Researcher: The target is a bacteriocin resistance YdeI/OmpD-like protein from Algoriphagus: MQLLIEGEFFLERFSGKGGWTFVRLPISQLGNRNYFGMLKVSGKIDSMEFDQKTLMPIGDGCLFLPVSKDIRKKIEKEEGQRVQLVLYRDEVPNDLPEELKDCLLDDPGKLDLFLKLELGDRKKWLELIYSSATEDQKAERIVRLLDFLG

The starting design is an 85-residue minibinder: SSAEIELRKPMDQLSELLEEIIADFSSAKALKKFKKFAKNFWEKKFKKFLKQLGLENDKVIISIFEKYYNSIVSMFDKKIEELEQ

In silico complex, binder last:
């Protein structure tokens, strides 16, 4: 999985007491996101591992990682304290066919390289592969993508 | 349809995110403030998304959006009621 961010961040709370707790993350370090600006991540907060968490956009250059009460209990921290955070991208685009995803996963590193392509380039490859007239042509075009990715 | 699938996936993702966030609140007053913020922010995002896809007048897609929106509002209201007891 692609490393997105590693470092120390503050625990913050919305609306003070009784609100929800989060880590604020700068968008410029986080790469491509879905159309609504959300991003799925996995990683580690202090010594606690997690997967498949969604970052919430706030309009102004940041994404927010929710830090639940259960997590805060495990790491023994609360708002105002710092946490060590390591985040990896853990999202496959909604339009990525399962067949192609399986092919990319089976070839080490290729899914990560495919996800790093600009959105328009990914769409062009998907159009090329899935406009194929035969299964043989589709397979050949998948091999061309894998070779292109290196 | 492809457009319906493309709408449902991010809406499901948003619903799961908001459910997690809502569960972290312990103050009805704080959650009411967040509800107002969340409704304004995400309503604008959905309208912009539909406009960019040319779907802002598609009655089927609007109905799907409204069902998700009402479900999200219900999650807020259920938790607020729970916290006020």
């Amino acid at each position: 999985m692609q490393l997105l961010i590693e470092g120390e961040f503050f625990l913050e709370r919305f609306s003070g007491k009784g609100g929800w707790t989060f880590v604020r993350l700068p968008i410029s370090q986080l790469g491509n996101r879905n159309y609504f600006g959300m991003l799925k991540v996995s990683g580690k907060i202090d010594s606690m591992e997690f997967d498949q968490k969604t970052l919430m956009p706030i309009g102004d250059g940041c994404l927010f990682l929710p830090v639940s009460k259960d997590i805060r209990k495990k790491i023994e921290k609360e708002e105002g304290q710092r946490v060590q955070l390591v985040l990896y991208r853990d999202e496959v685009p909604n339009d990525l066919p399962e067949e192609l995803k399986d092919c990319l996963l089976d070839d080490p590193g290729k899914l990560d390289l495919f996800l790093k392509l600009e959105l328009g380039d990914r769409k062009k490859w998907l159009e090329l592969i899935y406009s194929s007239a035969t299964e043989d042509q589709k397979a050949e075009r998948i091999v061309r993508l894998l070779d292109f990715l290196g | 349809s492809s457009a319906e699938i493309e709408l449902r996936k991010p809406m499901d993702q948003l619903s799961e995110l908001l459910e997690e966030i809502i569960a972290d609140f312990s103050s009805a007053k704080a959650l009411k403030k967040f509800k107002k913020f969340a409704k304004n922010f995400w309503e604008k995002k959905f309208k912009k998304f539909l406009k960019q896809l040319g779907l802002e007048n598609d009655k089927v897609i609007i109905s799907i959006f409204e069902k998700y929106y009402n479900s999200i509002v219900s999650m807020f209201d259920k938790k607020i009621e729970e916290l006020e007891q």

Where does it sit?

Modeller: Two binder helices cover a largely hydrophobic surface running from target Y35 and F36, across M56 and P66, to F14 and W20. Their connecting loop meets target G18. All structures and binding changes here are computed predictions, not measurements.

Researcher: As a first step, where does F34->Y land relative to the start?

Modeller: On par in the predictions, so the start remains the incumbent, our best design so far. Either ring rests against target F14 and W20, and the hydroxyl brings no evident benefit.

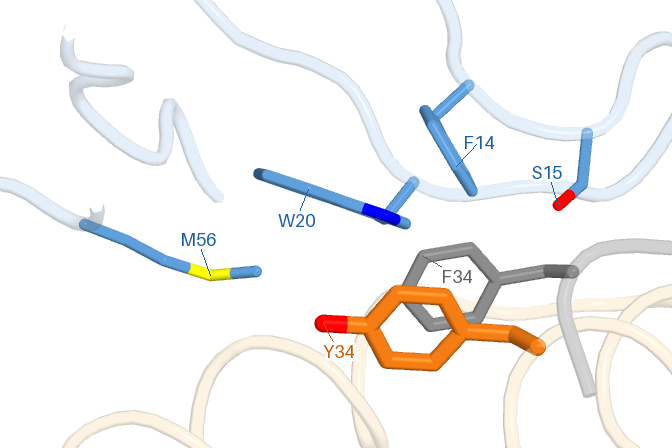
F34->Y beside target F14 and W20, with the old side chain gray, the new one orange and target residues blue. Each close-up shows one of several predicted models, with close polar atoms joined by dashes; the discussion ignores those that don't recur across predictions.

Researcher: Is K33->H a favourable substitution?

Modeller: It is predicted to be neutral and is not kept. Lysine only grazes target F14 and S15, and histidine only S15, so little seems at stake.

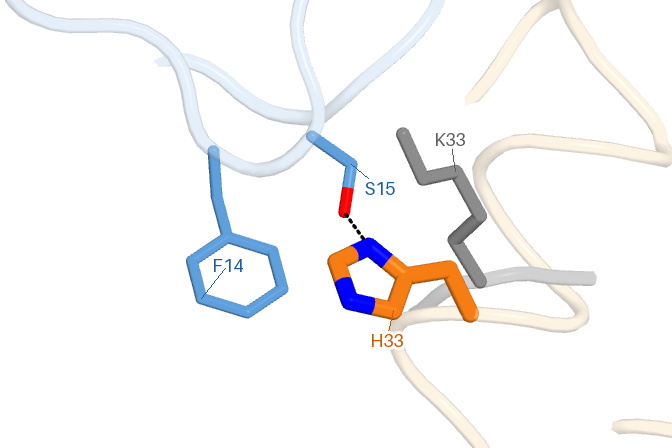
K33->H near target F14 and S15.

Researcher: Would binding get stronger with D24->N?

Modeller: No, predicted binding weakens sharply. Aspartate lies against target W20, hydrogen-bonds to the T21 backbone and forms a salt bridge with R72. Asparagine trades these for contact with target S68 and a hydrogen bond to the K69 backbone. The side chains are similar in size, which points to the lost charge.

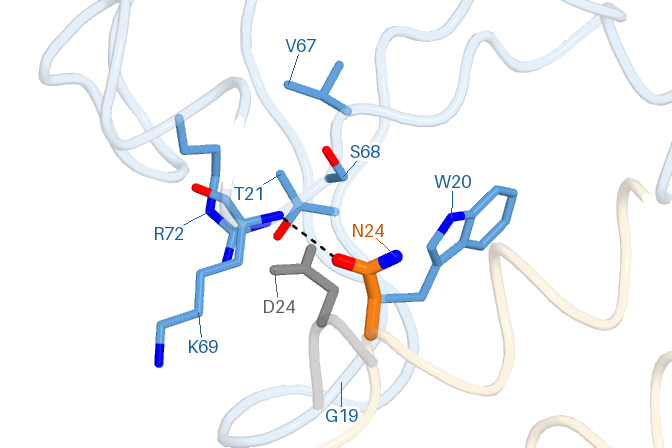
D24->N among target W20, T21, S68, K69 and R72.

Researcher: Does F25->T strengthen or weaken the complex?

Modeller: It strengthens the modelled complex and gives a new incumbent. This loop phenylalanine presses on target F14, G19 and W20, whereas threonine only skims G18, G19 and W20. However, binder L14 gains target M56, and binder L17 and I21 gain target F64. The smaller residue may let the first helix settle better.

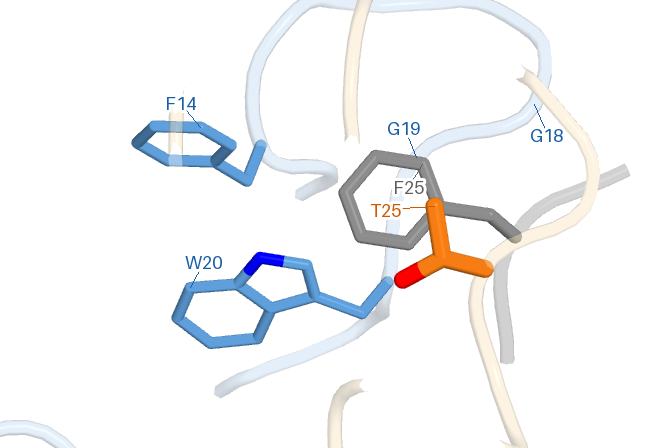
F25->T beside target F14, G18, G19 and W20.

Researcher: Is Q13->W a downgrade from that incumbent?

Modeller: No, a predicted lateral move, so glutamine stays. Tryptophan keeps contact with target K40 and adds M38 but loses the hydrogen bond to N34, perhaps an even trade.

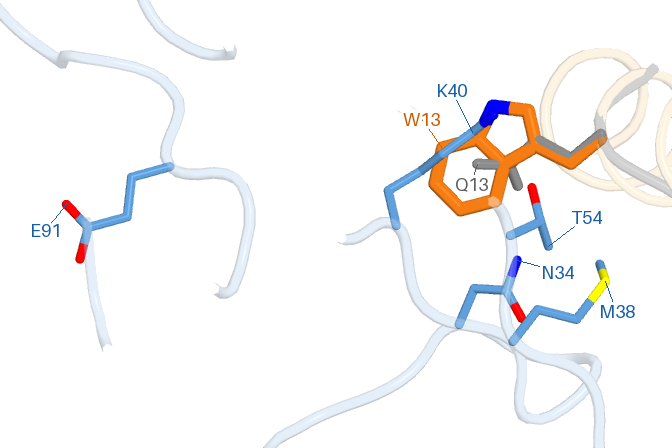
Q13->W near target N34, M38 and K40.

Researcher: Is binding worse or better with A30->L?

Modeller: Worse, as modelled. Alanine lightly brushes the target loop around F14 and S15, and leucine packs against both. But the pose shifts, and binder I21, K33 and F41 lose target F64, F14 and M56, respectively. The added bulk seems to cost more than it gains.

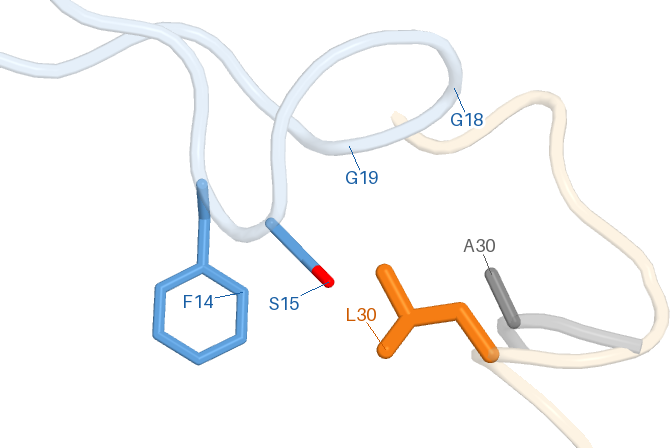
A30->L near target F14 and S15, with the old binder overlaid on the new pose.

Researcher: Where does Q13->Y land against the incumbent?

Modeller: Level with it in the predictions, so it is not adopted. Tyrosine reaches target M38, K40 and E91 but gives up the N34 hydrogen bond. Again, a broader aromatic contact brings no net gain.

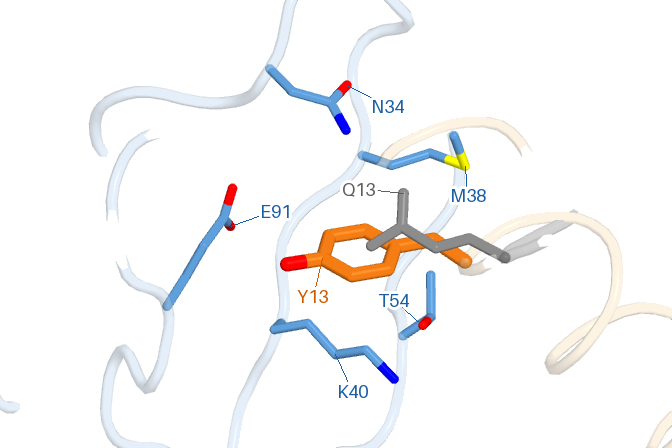
Q13->Y among target N34, M38, K40 and E91.

Researcher: Is S27->Y favourable?

Modeller: No, it is predicted to be strongly unfavourable. This loop serine nestles against target G18, and their backbones share a hydrogen bond. With tyrosine, the binder cannot be placed reliably. A large ring may prevent that close approach.

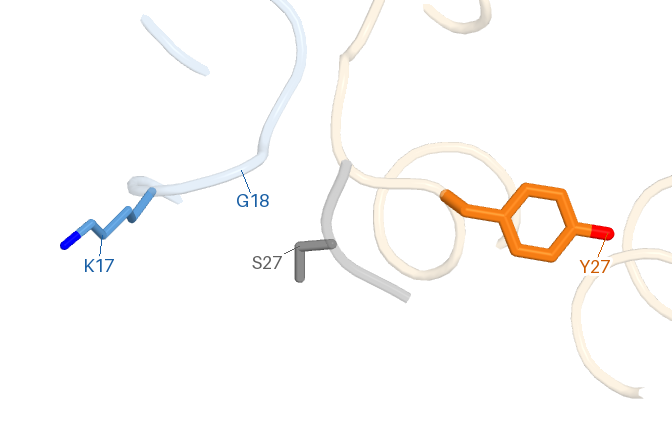
S27->Y near target K17 and G18, with the variant overlaid on the earlier pose.

Researcher: If the binder carried P10->I, would it bind more strongly?

Modeller: Yes, it is expected to, and this becomes the incumbent. Proline contacts only target F36, while isoleucine spans N34, Y35 and F36. Binder Q13 also gains a hydrogen bond to target T54, and binder L53 meets target Y35. Removing a proline from the first helix may help too.

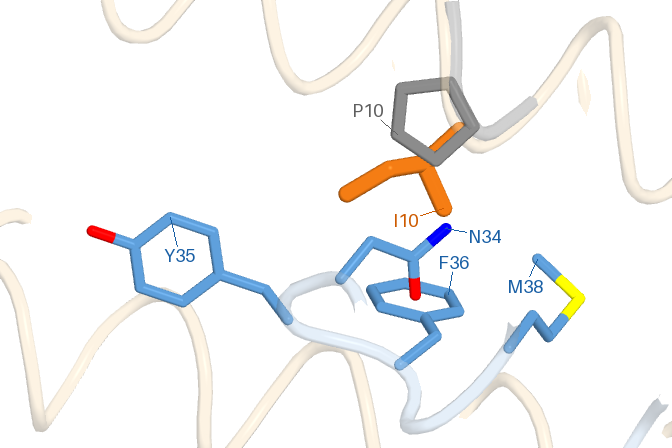
P10->I beside target N34, Y35 and F36.

Researcher: Does I21->D strengthen or weaken the complex?

Modeller: It greatly weakens the predicted complex, leaving no dependable pose. Isoleucine sits among target W20, F64 and P66, where burying a carboxylate would probably be costly.

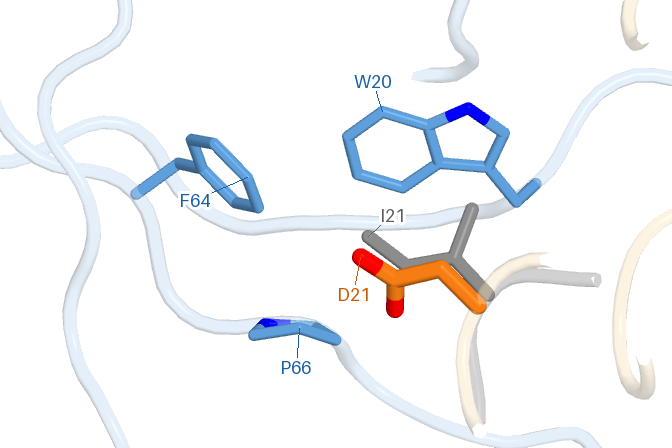
I21->D among target W20, F64 and P66, with the variant overlaid on the earlier pose.

Researcher: Should I10->W count as a downgrade?

Modeller: Yes, a predicted downgrade. Tryptophan holds target F36 and reaches M38, but leaves N34 and Y35, and binder Q13 loses its hydrogen bond to target T54. Isoleucine's more compact shape apparently suits this target loop better.

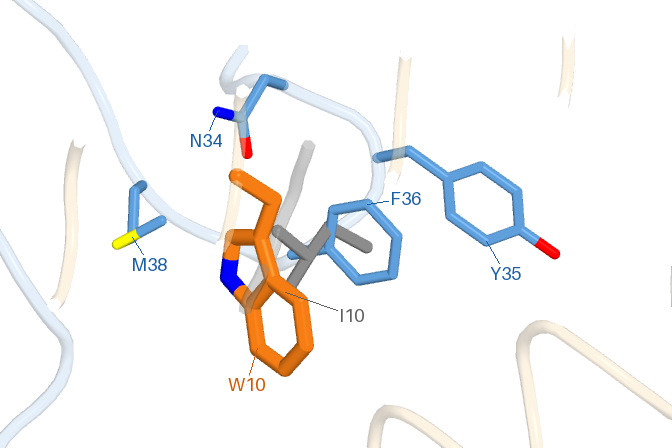
I10->W beside target N34, Y35, F36 and M38.

Researcher: Is binding worse or better with I21->Y?

Modeller: Far worse in the prediction. Isoleucine's fit against target W20, F64 and P66 gives way to an uncertain placement. Taken with the aspartate result, this suggests a site that accepts neither charge nor a bulky, partly polar ring.

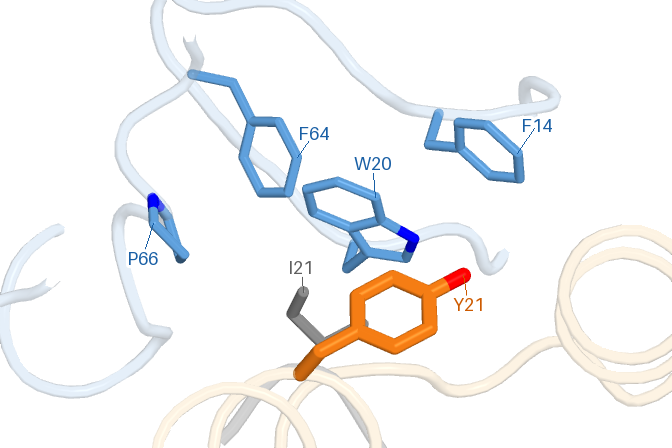
I21->Y among target W20, F64 and P66, with the variant overlaid on the earlier pose.

Researcher: Where does L53->M land?

Modeller: On par with the incumbent, as computed, so leucine stays. Both hydrophobic side chains reach target Y35 from the second helix and seem to serve equally well.

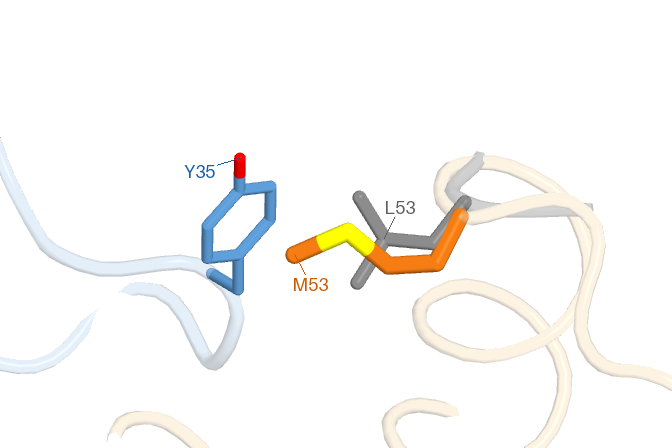
L53->M beside target Y35, with the old binder overlaid on the new pose.

Researcher: Is D24->H a favourable step?

Modeller: No, predicted binding falls steeply, and no trustworthy arrangement emerges. Histidine is larger and lacks a negative charge, so it presumably cannot replace aspartate's links to target R72 and the T21 backbone. That agrees with the asparagine result.

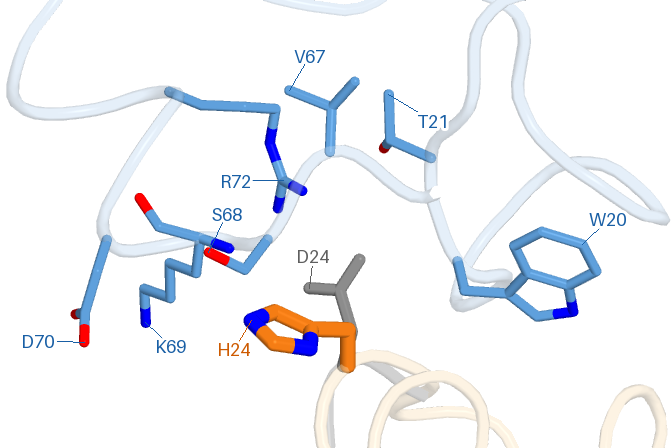
D24->H near target W20, T21 and R72, with the variant overlaid on the earlier pose.

Researcher: Would E6->Y make binding stronger?

Modeller: No, it is expected to weaken it. Glutamate, early in the first helix, already touches target Y35. Tyrosine adds a hydrogen bond to that residue's backbone, but binder I10 loses its contact there, which may outweigh the gain.

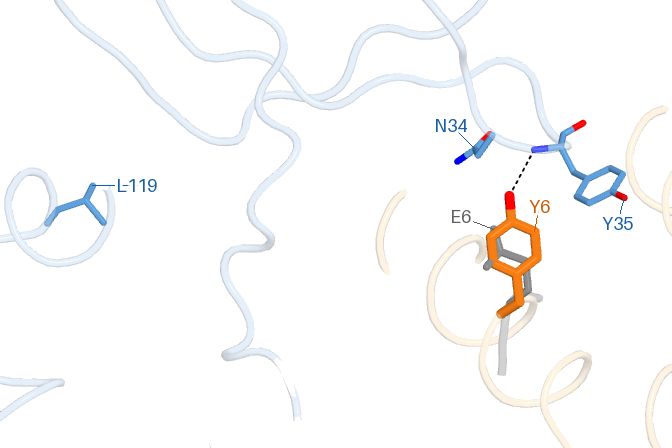
E6->Y beside target N34 and Y35.

Researcher: Does S2->W strengthen or weaken the complex?

Modeller: Neither, in the prediction, so it is not kept. Serine has no stable partner, whereas tryptophan reaches target Y35 and L126. The contacts do not explain why this brings no gain.

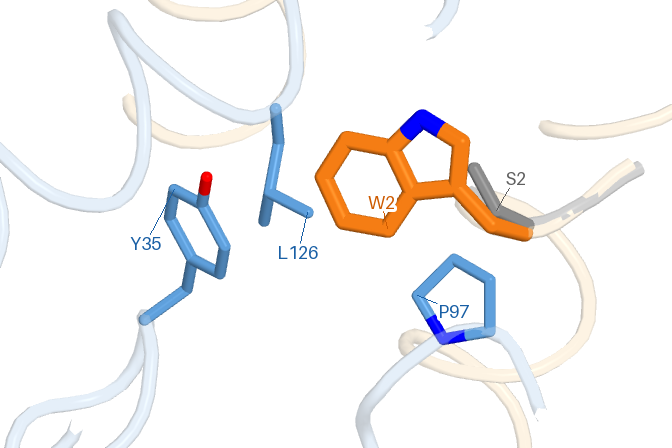
S2->W near target Y35 and L126, with the old binder overlaid on the new pose.

Researcher: Is F34->L a downgrade?

Modeller: Yes, a large one as modelled. Leucine keeps target W20 but loses F14, and binder F37, further along the second helix, loses target I58. Since tyrosine is tolerated, spanning both target rings probably takes an aromatic side chain.

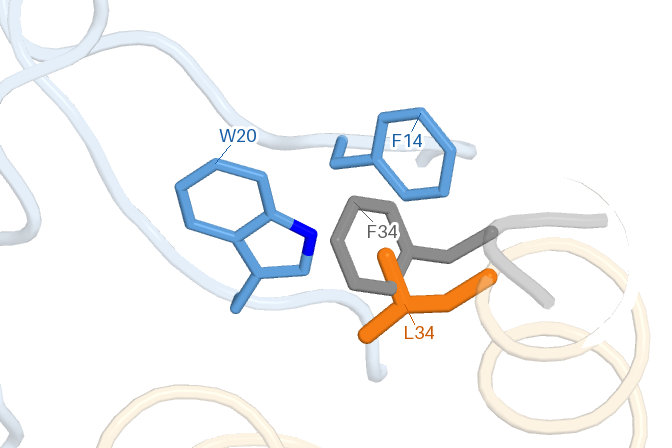
F34->L beside target F14 and W20.

Researcher: Is binding worse or better with W42->M?

Modeller: Predicted binding is better, making this the incumbent. By this step, tryptophan only grazes target F36 from the second helix, and methionine does the same. Binder L17 even loses target F64, so the contacts leave the improvement unexplained.

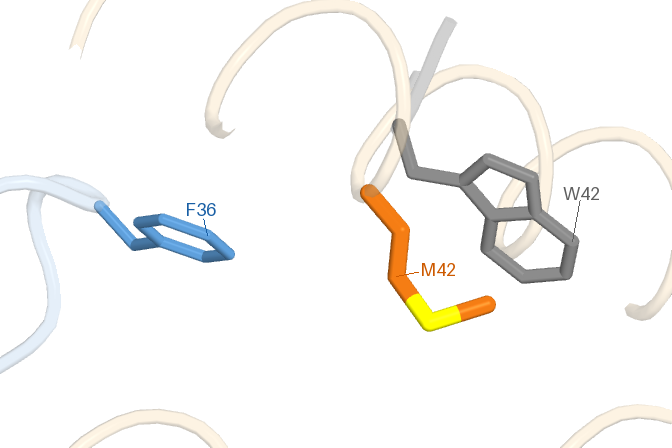
W42->M near target F36.

Researcher: Where does K45->S land relative to that incumbent?

Modeller: About level in the predictions, so lysine stays. Both residues touch target F36. Binder L7 and F49 also gain that contact, while binder D24 loses its links to target S68 and K69, and these changes may cancel.

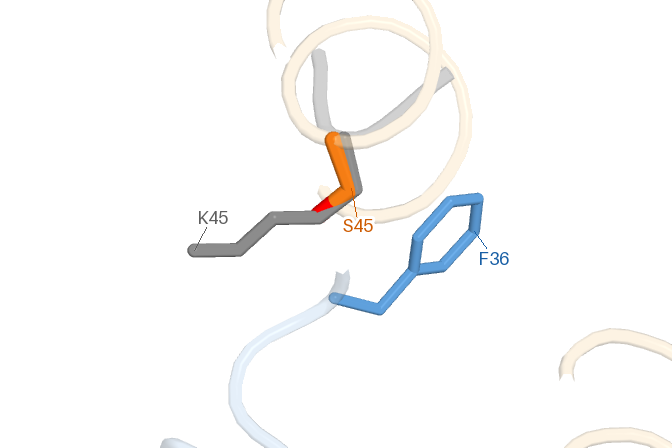
K45->S beside target F36.

Researcher: Which design is best overall?

Modeller: The one carrying P10->I/F25->T/W42->M, which ranks far above the start in predicted binding and has a confidently modelled interface: SSAEIELRKIMDQLSELLEEIIADTSSAKALKKFKKFAKNFMEKKFKKFLKQLGLENDKVIISIFEKYYNSIVSMFDKKIEELEQ

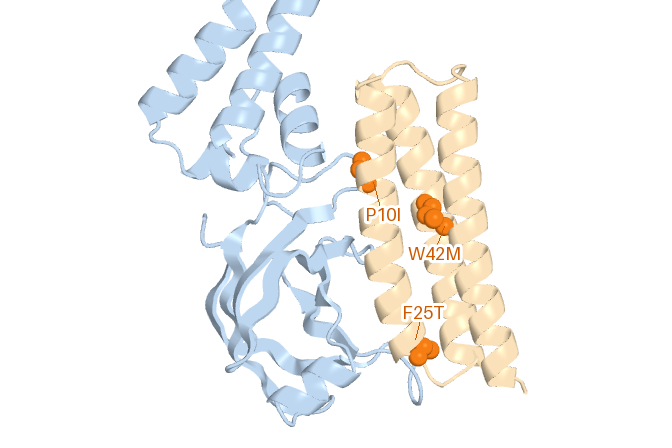
The final complex, with the target pale blue, the binder pale orange and side chains that differ from the start as orange spheres.

Researcher: What does this target want from a binder?

Modeller: The predictions favour a compact hydrophobic residue at binder position 21 against target W20, F64 and P66, an aspartate at 24 facing target R72 and T21, and an aromatic ring at 34 spanning target F14 and W20. At binder position 10, they prefer isoleucine to proline or tryptophan for covering target N34, Y35 and F36.

Near the target loop around G18, they favour small residues, as in binder T25, S27 and A30. They also prefer methionine to tryptophan at binder position 42, for unclear reasons, while positions 2, 13, 33, 45 and 53 tolerate the substitutions tried without benefit. They argue against removing the charge at 24 or the ring at 34, burying charge at 21, and adding bulk at 6, 21, 27 or 30.